Mutating an antibody Fv against the protein O27280

The starting design is an antibody Fv that sits mainly on loops of its target, UniProt entry O27280.

Target sequence: MDSMNVPEVLEIKRIVEESESVKTFIFSWDFRREVRPGQFVMVWDFRDEKPMSVSLIDPVRSEIGISIRRVGEFTDRVHGLSEGDLLGIRGPYGRGFELMGRDILLVGGGIGMAPLAALADEATARGMRVDALVAARTADELLFLDRLEAAGVNISTCTDDGSCGFKGFAHERLLTLEENHDMAAVCGPEPMMFQVMRILDERDVPAQLSLERYMKCAVGICGQCCLDDTGFRVCAEGPVFWSQELSRVREFGRYRRDPAGRRVPW

Starting design: VH: QVQLQQSGPGLVKPSQTLSLTCAISGDSVSSDSAYWNWIRQSPSRGLEWLGRTYYTSKWYNEYAVSVKSRITINPDTSKNQFSLQLNSVTPEDTAVYYCAREYPRDYYGMDVWGQGTLVTVSS VL: QSVLTQPPSASGTPGQRVTISCSGSSSNIGSYYVYWYQQLPGTAPKLLIYGNDRRPSGVPDRFSGSKSGTSASLAITGLQAEDEADYYCQSYDNSLSGYVFGGGTKLTVL

Structure prediction before any mutation:
Amino acid sequence: MDSMNVPEVLEIKRIVEESESVKTFIFSWDFRREVRPGQFVMVWDFRDEKPMSVSLIDPVRSEIGISIRRVGEFTDRVHGLSEGDLLGIRGPYGRGFELMGRDILLVGGGIGMAPLAALADEATARGMRVDALVAARTADELLFLDRLEAAGVNISTCTDDGSCGFKGFAHERLLTLEENHDMAAVCGPEPMMFQVMRILDERDVPAQLSLERYMKCAVGICGQCCLDDTGFRVCAEGPVFWSQELSRVREFGRYRRDPAGRRVPW
Amino acid sequence: QVQLQQSGPGLVKPSQTLSLTCAISGDSVSSDSAYWNWIRQSPSRGLEWLGRTYYTSKWYNEYAVSVKSRITINPDTSKNQFSLQLNSVTPEDTAVYYCAREYPRDYYGMDVWGQGTLVTVSS
Amino acid sequence: QSVLTQPPSASGTPGQRVTISCSGSSSNIGSYYVYWYQQLPGTAPKLLIYGNDRRPSGVPDRFSGSKSGTSASLAITGLQAEDEADYYCQSYDNSLSGYVFGGGTKLTVL
């Protein structure tokens, strides 16, 4: 078709260590090409290719950033790279977040804060009031707090172990927060997103949630990213879905599928 | 306030070179936050982007494929201006020519335009 | 010919809503930002919408842009007599390696 589906080989301009396990890799980007918060790119290390959310969209510096958590062999190799090393990037792909109203709530768990940090930058640039609930297992895993504060975001934190902010899960903290947002954007572990979605639906807050599924082609051909019941392809119709789209998906928040296609509880 | 003032002859004979100048006030031609474009407009073709020049660590040019073999866009830092040269013109090059500043940061687009110069190519 | 397709004309009455479409392809609008320009008679184009849906300072909020797939739209609400102008969409085209404009839409206010 065209060259947009072929990886472009880019030099790592800068690496930011966000935590012990998370690094942000920054590249020069030609911003004539559109990229939206909530979209993803396929990152190619010349051996394997994995989807990663865009966490920084900085047209002033002509930079794009991709935050990657070390969780396996591919991400271990990428974390071993240095500034000046090369990665292949193709995309962006998928549907990004839509902003509406004047007051937005962000609810992020762990690396799920990456696409929400990009959204926070856009929302604040548009003059929206931004509240963020940032969740992690422990204080050292809370991501982007300094960046969000510098952007003027009102931050609430929660940690499973209570080492920072509210002790407990994101949905438990959410019950103690203000209920008068025009919209919400949610990204993190799927069980967390399910519980948060239920609360937001009860409050009549329109919510968009970013899902992760296994991806291979990223353009909707192979079917590896499909959701049960609806056949939505996360790489084509998502990764960002409205809560009402997900309410018809029994899989969401309840089970996943292993590589053999069998249902496995979260 | 950034302003662009165009100058140059309005009549050019076929096969000759069309030459226009765009003087910049309120900004610098070598600014790393501005790209300097030429666009033309005719009844038959509408708006047509011709090319741009800009400075980051060095000077860069980008030209439309349709005119790439005939066009040159040059900055002049000492006079704070940039020029258009279009070689071997034909009557099909008759148009109103505009210069425009593009603010590429924040994908803002072409936010300041010159007043336009009608160039007629005729014997 | 124009890479981006616009209707050659549009019309409306004062106070009404008018939309102007801009159709492209995956090599331009599908992957690149869309801009809109207003051109009043005898003047240079003026930037009206950038980044698909943003307004520069000084552009009234009755002008709005949107993009879906390979198509973009400019909406004008509360139509006024001074909105009578030509409107152009613009994007970047990867296959042509350059900026491309729509053919323009002449808006008449009845």

Binder residues are marked HC (heavy chain) or LC (light chain) and numbered sequentially along each chain; unmarked residues are the target's. All complexes here are modeled, and all binding outcomes are predictions rather than measurements.

Target Arg32 forms a salt bridge with HC Glu62, lies against LC Tyr32, LC Tyr92 and LC Tyr99, and sits near the like-charged HC Arg52. LC Tyr33 runs along the stretch from Phe31 to Val35, while CDR-H3 reaches Phe31, Pro59 and Val60. Each step mutates the parent sequence, meaning the best design so far.

Step 1. Should LC Y92T go into the affinity-maturation round?

Result: No; it is predicted to undermine binding, so the parent stays. LC Tyr92 in CDR-L3 rests against Arg32, and with threonine the Fv cannot be placed reliably. A small branched side chain probably cannot replace the ring's broad contact with arginine.

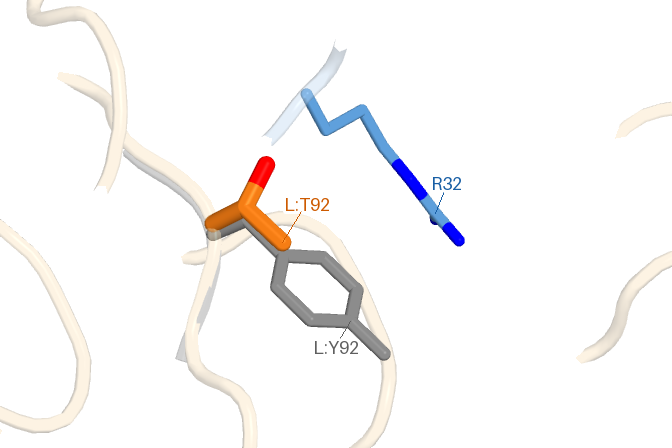
LC Y92T beside Arg32, with the old side chain gray, the new one orange and the target blue. In every panel, a dashed line is a polar contact in that particular model; the text goes by what most predictions agree on, which may be fewer bonds.

Step 2. Would HC P104I strengthen how the binder grips the target?

Result: No, the modeled grip weakens, and the mutation is dropped. HC Pro104 only grazes Pro59, yet isoleucine leaves the binding position uncertain. Proline's rigidity may help shape CDR-H3.

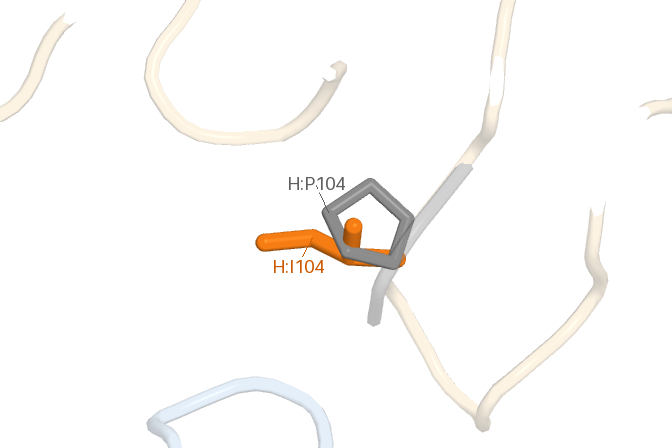
HC P104I, with no target residue close enough to draw.

Step 3. How does HC Y35A + LC Q90L compare with the parent sequence in affinity?

Result: It far outperforms the parent in the prediction and replaces it. Neither position, in CDR-H1 and CDR-L3 respectively, holds a lasting target contact before or after. Elsewhere, HC Asp106 now meets Phe31 and makes a backbone hydrogen bond with Arg32, though it nears the like-charged Asp30. HC Arg105 loses its packing against Val60, and LC Ser26 its hydrogen bond to Asp2. The loops may have resettled, but this step cannot credit either mutation alone.

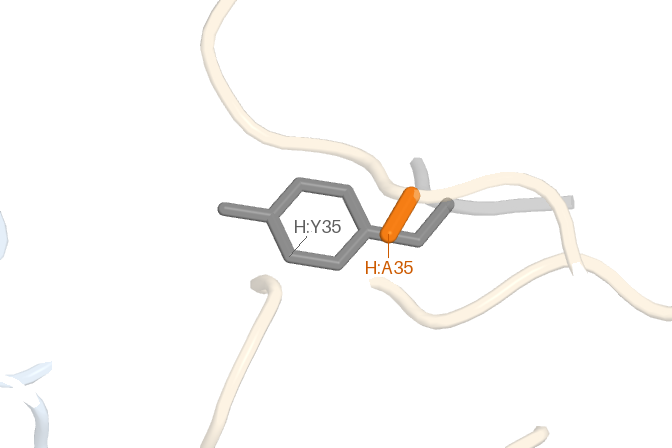
HC Y35A, with no target residue in drawing range.

Step 4. Is HC R52Y + HC D106Q something I'd regret ordering, binding-wise?

Result: Not really; predicted binding is about unchanged, and the parent stays. HC Tyr52 in CDR-H2 replaces a like-charge encounter with a hydrogen bond to Arg32. HC Gln106 keeps the backbone bond and avoids repelling Asp30, but gives up aspartate's Phe31 contact and salt bridge to Arg32. The light chain gains contacts with Met4 and Ala125. Gains and losses may cancel.

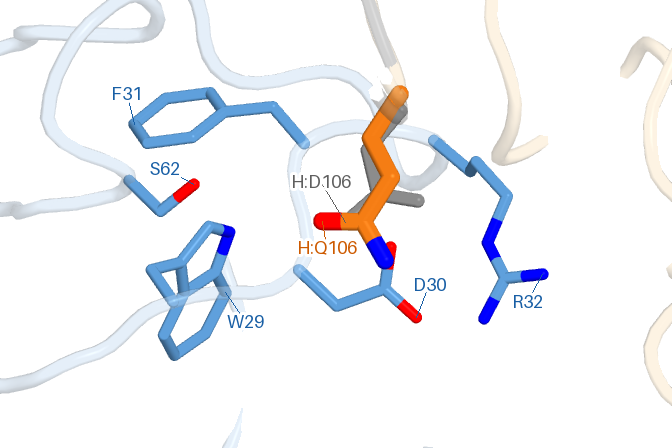
HC D106Q among Asp30, Phe31 and Arg32.

Step 5. Should LC L90Q + LC Y99E be included in affinity maturation?

Result: No; computed binding is far worse, with no dependable placement, and the pair is dropped. LC Leu90 has no stable target contact, whereas LC Tyr99 in CDR-L3 flanks Arg32. Glutamate could in principle pair with arginine, but losing the ring may cost more. The reversion could also contribute.

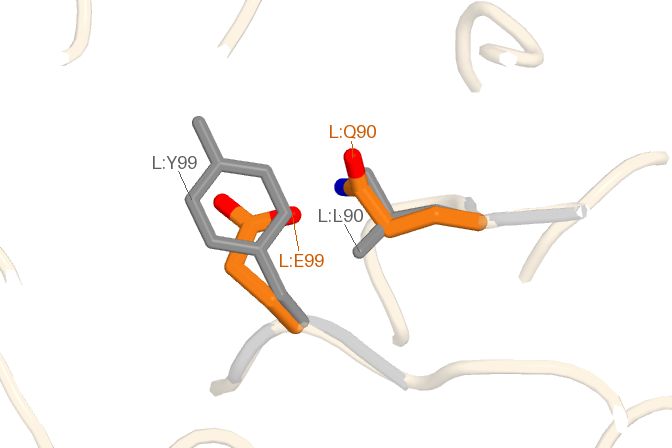
LC L90Q + LC Y99E, with the old binder overlaid on the new pose and no target residue near enough to draw.

Step 6. Would HC R52H + LC L90Q tighten the grip on the target?

Result: Yes, slightly, according to the prediction, and this becomes the parent sequence. HC His52 just brushes Arg32 and, being mostly neutral, plausibly eases repulsion. HC Tyr108 gains contact with Pro59, while HC Asp106 loses its backbone bond to Arg32. The restored LC Gln90 makes no lasting contact either, and the leucine appears dispensable here.

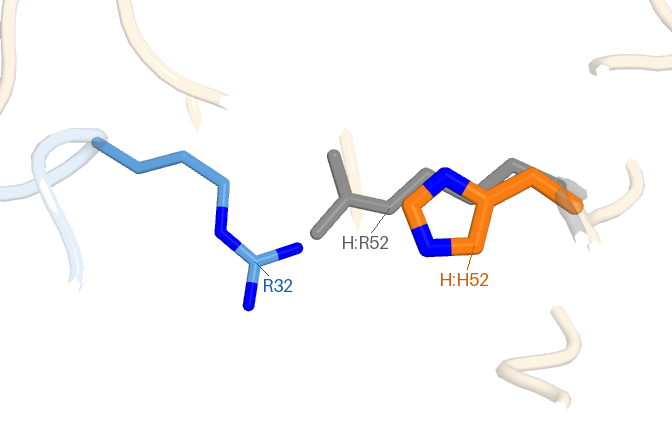
HC R52H beside Arg32.

Step 7. How does HC H52R + LC G30K measure up to the parent sequence?

Result: It closely matches the parent in predicted affinity and is not kept. Arginine returns a positive charge near Arg32. LC Lys30 in CDR-L1 only skims Glu34, where glycine had no steady contact, and no salt bridge appears.

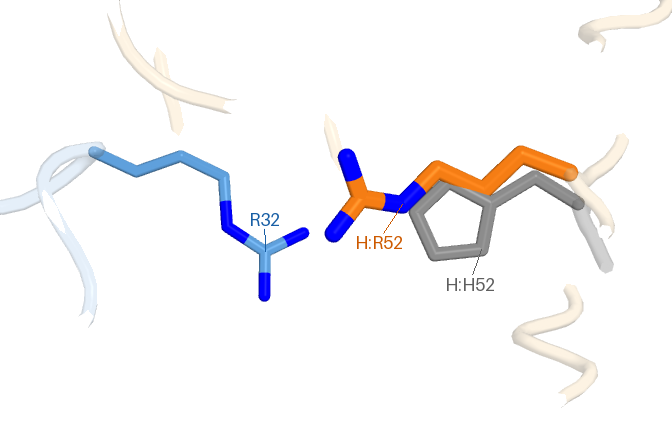
HC H52R next to Arg32.

Step 8. Would I regret ordering LC G98A?

Result: Not really; modeled binding holds level, and the parent stays. Neither residue at this CDR-L3 position engages the target steadily. The salt bridge from HC Asp106 to Arg32 and the contact of HC Tyr108 with Pro59 disappear, suggesting neither is essential.

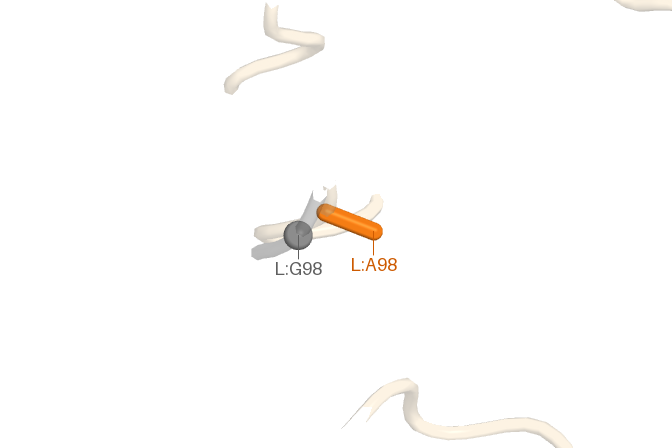
LC G98A, with no target residue near enough to show.

Step 9. Should HC H52R + HC Y108L go into the maturation round?

Result: Optional; predicted binding seems unaffected, and the parent is retained. Leucine loses the tyrosine's contacts with Pro59 and Val60, and arginine again sits near Arg32. HC Asp106 regains its backbone bond to Arg32, which may compensate.

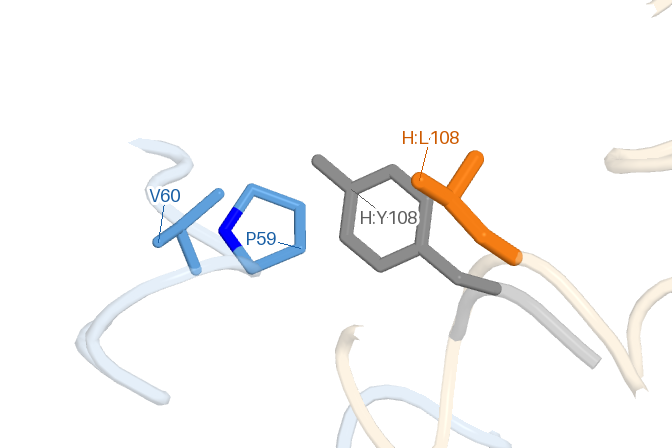
HC Y108L with Pro59 and Val60.

Step 10. Would HC H52R + HC D106T strengthen the binder's hold?

Result: No, computed binding stays roughly where it was, and neither mutation is kept. Threonine lies against Phe31 and hydrogen-bonds to its backbone, shedding both the Arg32 salt bridge and the like charge near Asp30, perhaps an even trade. HC Arg52 again approaches Arg32, and HC Tyr108 leaves Pro59 and Val60.

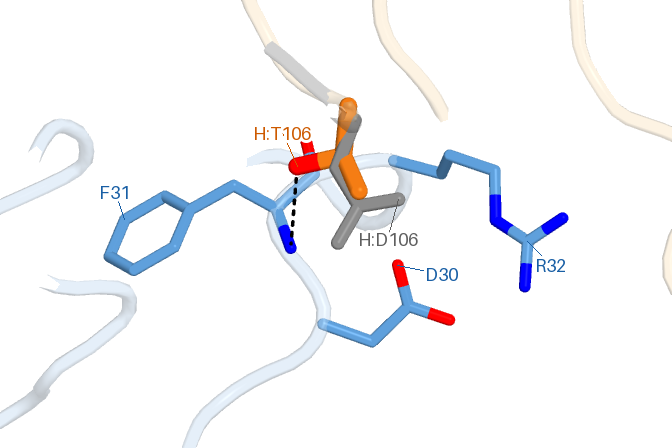
HC D106T with Asp30, Phe31 and Arg32.

Step 11. How does the affinity of HC H52R + LC G51S compare with the parent's?

Result: The predictions match closely, so the parent stands. Neither glycine nor serine at this CDR-L2 site holds the target, and HC Arg52 brings its charge back toward Arg32. CDR-H3 seems to trade contacts: HC Tyr108 releases Pro59 and Val60, HC Tyr107 meets Phe31, and HC Asp106 recovers its backbone bond.

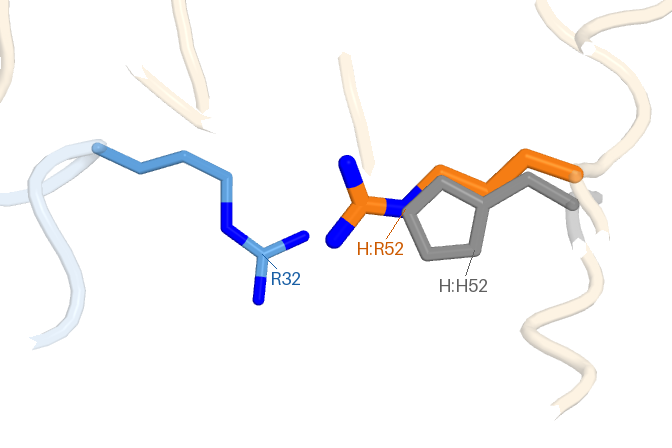
HC H52R shown with Arg32.

Step 12. Is HC S33T + LC S31D + LC Y35W an order I'd regret?

Result: No, it improves predicted binding and becomes the parent sequence. In CDR-L1, LC Trp35 reaches Arg32, which the tyrosine did not steadily do, and LC Tyr33 now also presses against that arginine. LC Asp31 preserves serine's backbone bond with Glu34, while HC Thr33 in CDR-H1 newly grazes Val60. The larger ring is a plausible cause, but the mutations are not tested separately.

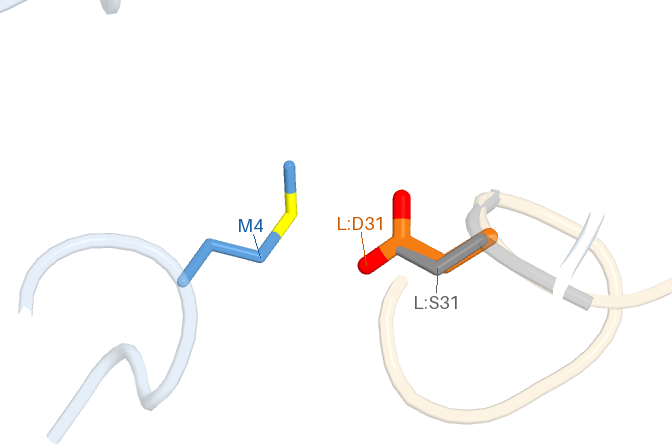
LC S31D near Met4.

Step 13. Should LC N94S join the affinity-maturation round?

Result: Optional; little change in binding is expected, and the parent stays. Serine loses this CDR-L3 position's faint contact with Ser3, and LC Asp31 comes near the like-charged Asp2. Neither shift appears to matter much.

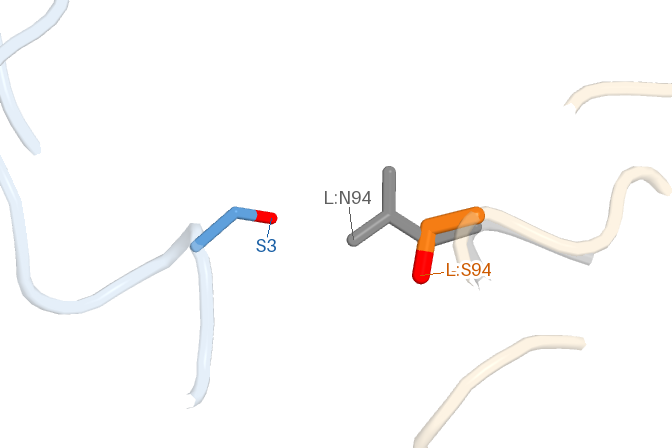
LC N94S near Ser3.

Step 14. Would LC Y32W + LC D53G + LC N94Y strengthen the grip?

Result: No, the predicted grip is far weaker, no trustworthy pose emerges, and the set is dropped. In the parent, LC Tyr32 lies against Arg32 and Arg33, LC Asp53 in CDR-L2 forms a salt bridge with Arg126, and LC Asn94 brushes Ser3. The lost charge pair, crowding by larger side chains, or both could be responsible.

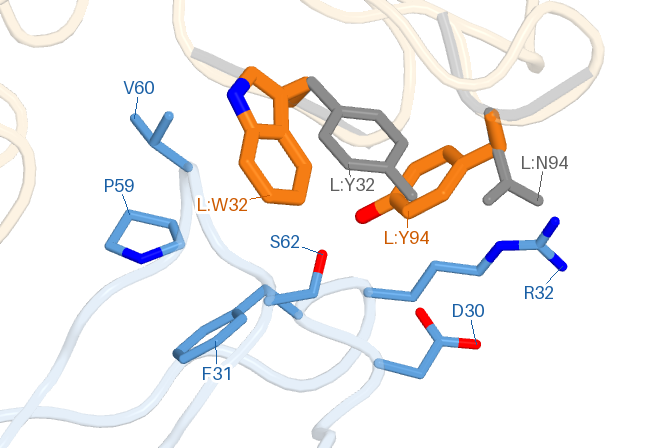
LC Y32W + LC N94Y, with the old binder overlaid on the new pose and Phe31, Arg32, Pro59 and Val60 among the target residues shown.

The best design overall comes from step 12 and is predicted to bind far better than the start, with a confidently modeled interface. It carries HC S33T + HC Y35A + HC R52H + LC S31D + LC Y35W.

Final design: VH: QVQLQQSGPGLVKPSQTLSLTCAISGDSVSSDTAAWNWIRQSPSRGLEWLGHTYYTSKWYNEYAVSVKSRITINPDTSKNQFSLQLNSVTPEDTAVYYCAREYPRDYYGMDVWGQGTLVTVSS VL: QSVLTQPPSASGTPGQRVTISCSGSSSNIGDYYVWWYQQLPGTAPKLLIYGNDRRPSGVPDRFSGSKSGTSASLAITGLQAEDEADYYCQSYDNSLSGYVFGGGTKLTVL

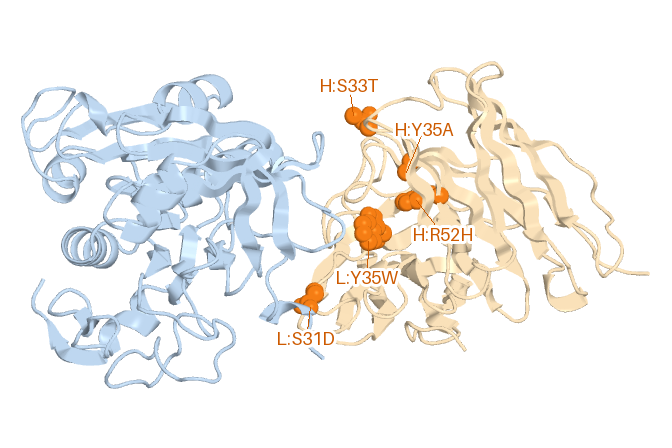
The final complex, with the target pale blue, the binder pale orange and side chains changed from the start as orange spheres.

What does this target want from a binder? The predictions favor aromatic side chains around Arg32, at LC positions 32, 33, 35, 92 and 99, with HC Glu62 supplying an opposite charge. The favored design also pairs LC Lys67 and LC Asn52 with Glu34, and LC Asp53 with Arg126. Away from the main contacts, the predictions favor keeping HC Pro104 and probably the small HC Ala35, although the latter is never isolated. HC positions 52, 106 and 108 tolerate the alternatives tried, with at most a slight preference for HC His52. The changes to avoid are smaller polar replacements for the tyrosines flanking Arg32, and added light-chain bulk combined with loss of the Arg126 salt bridge.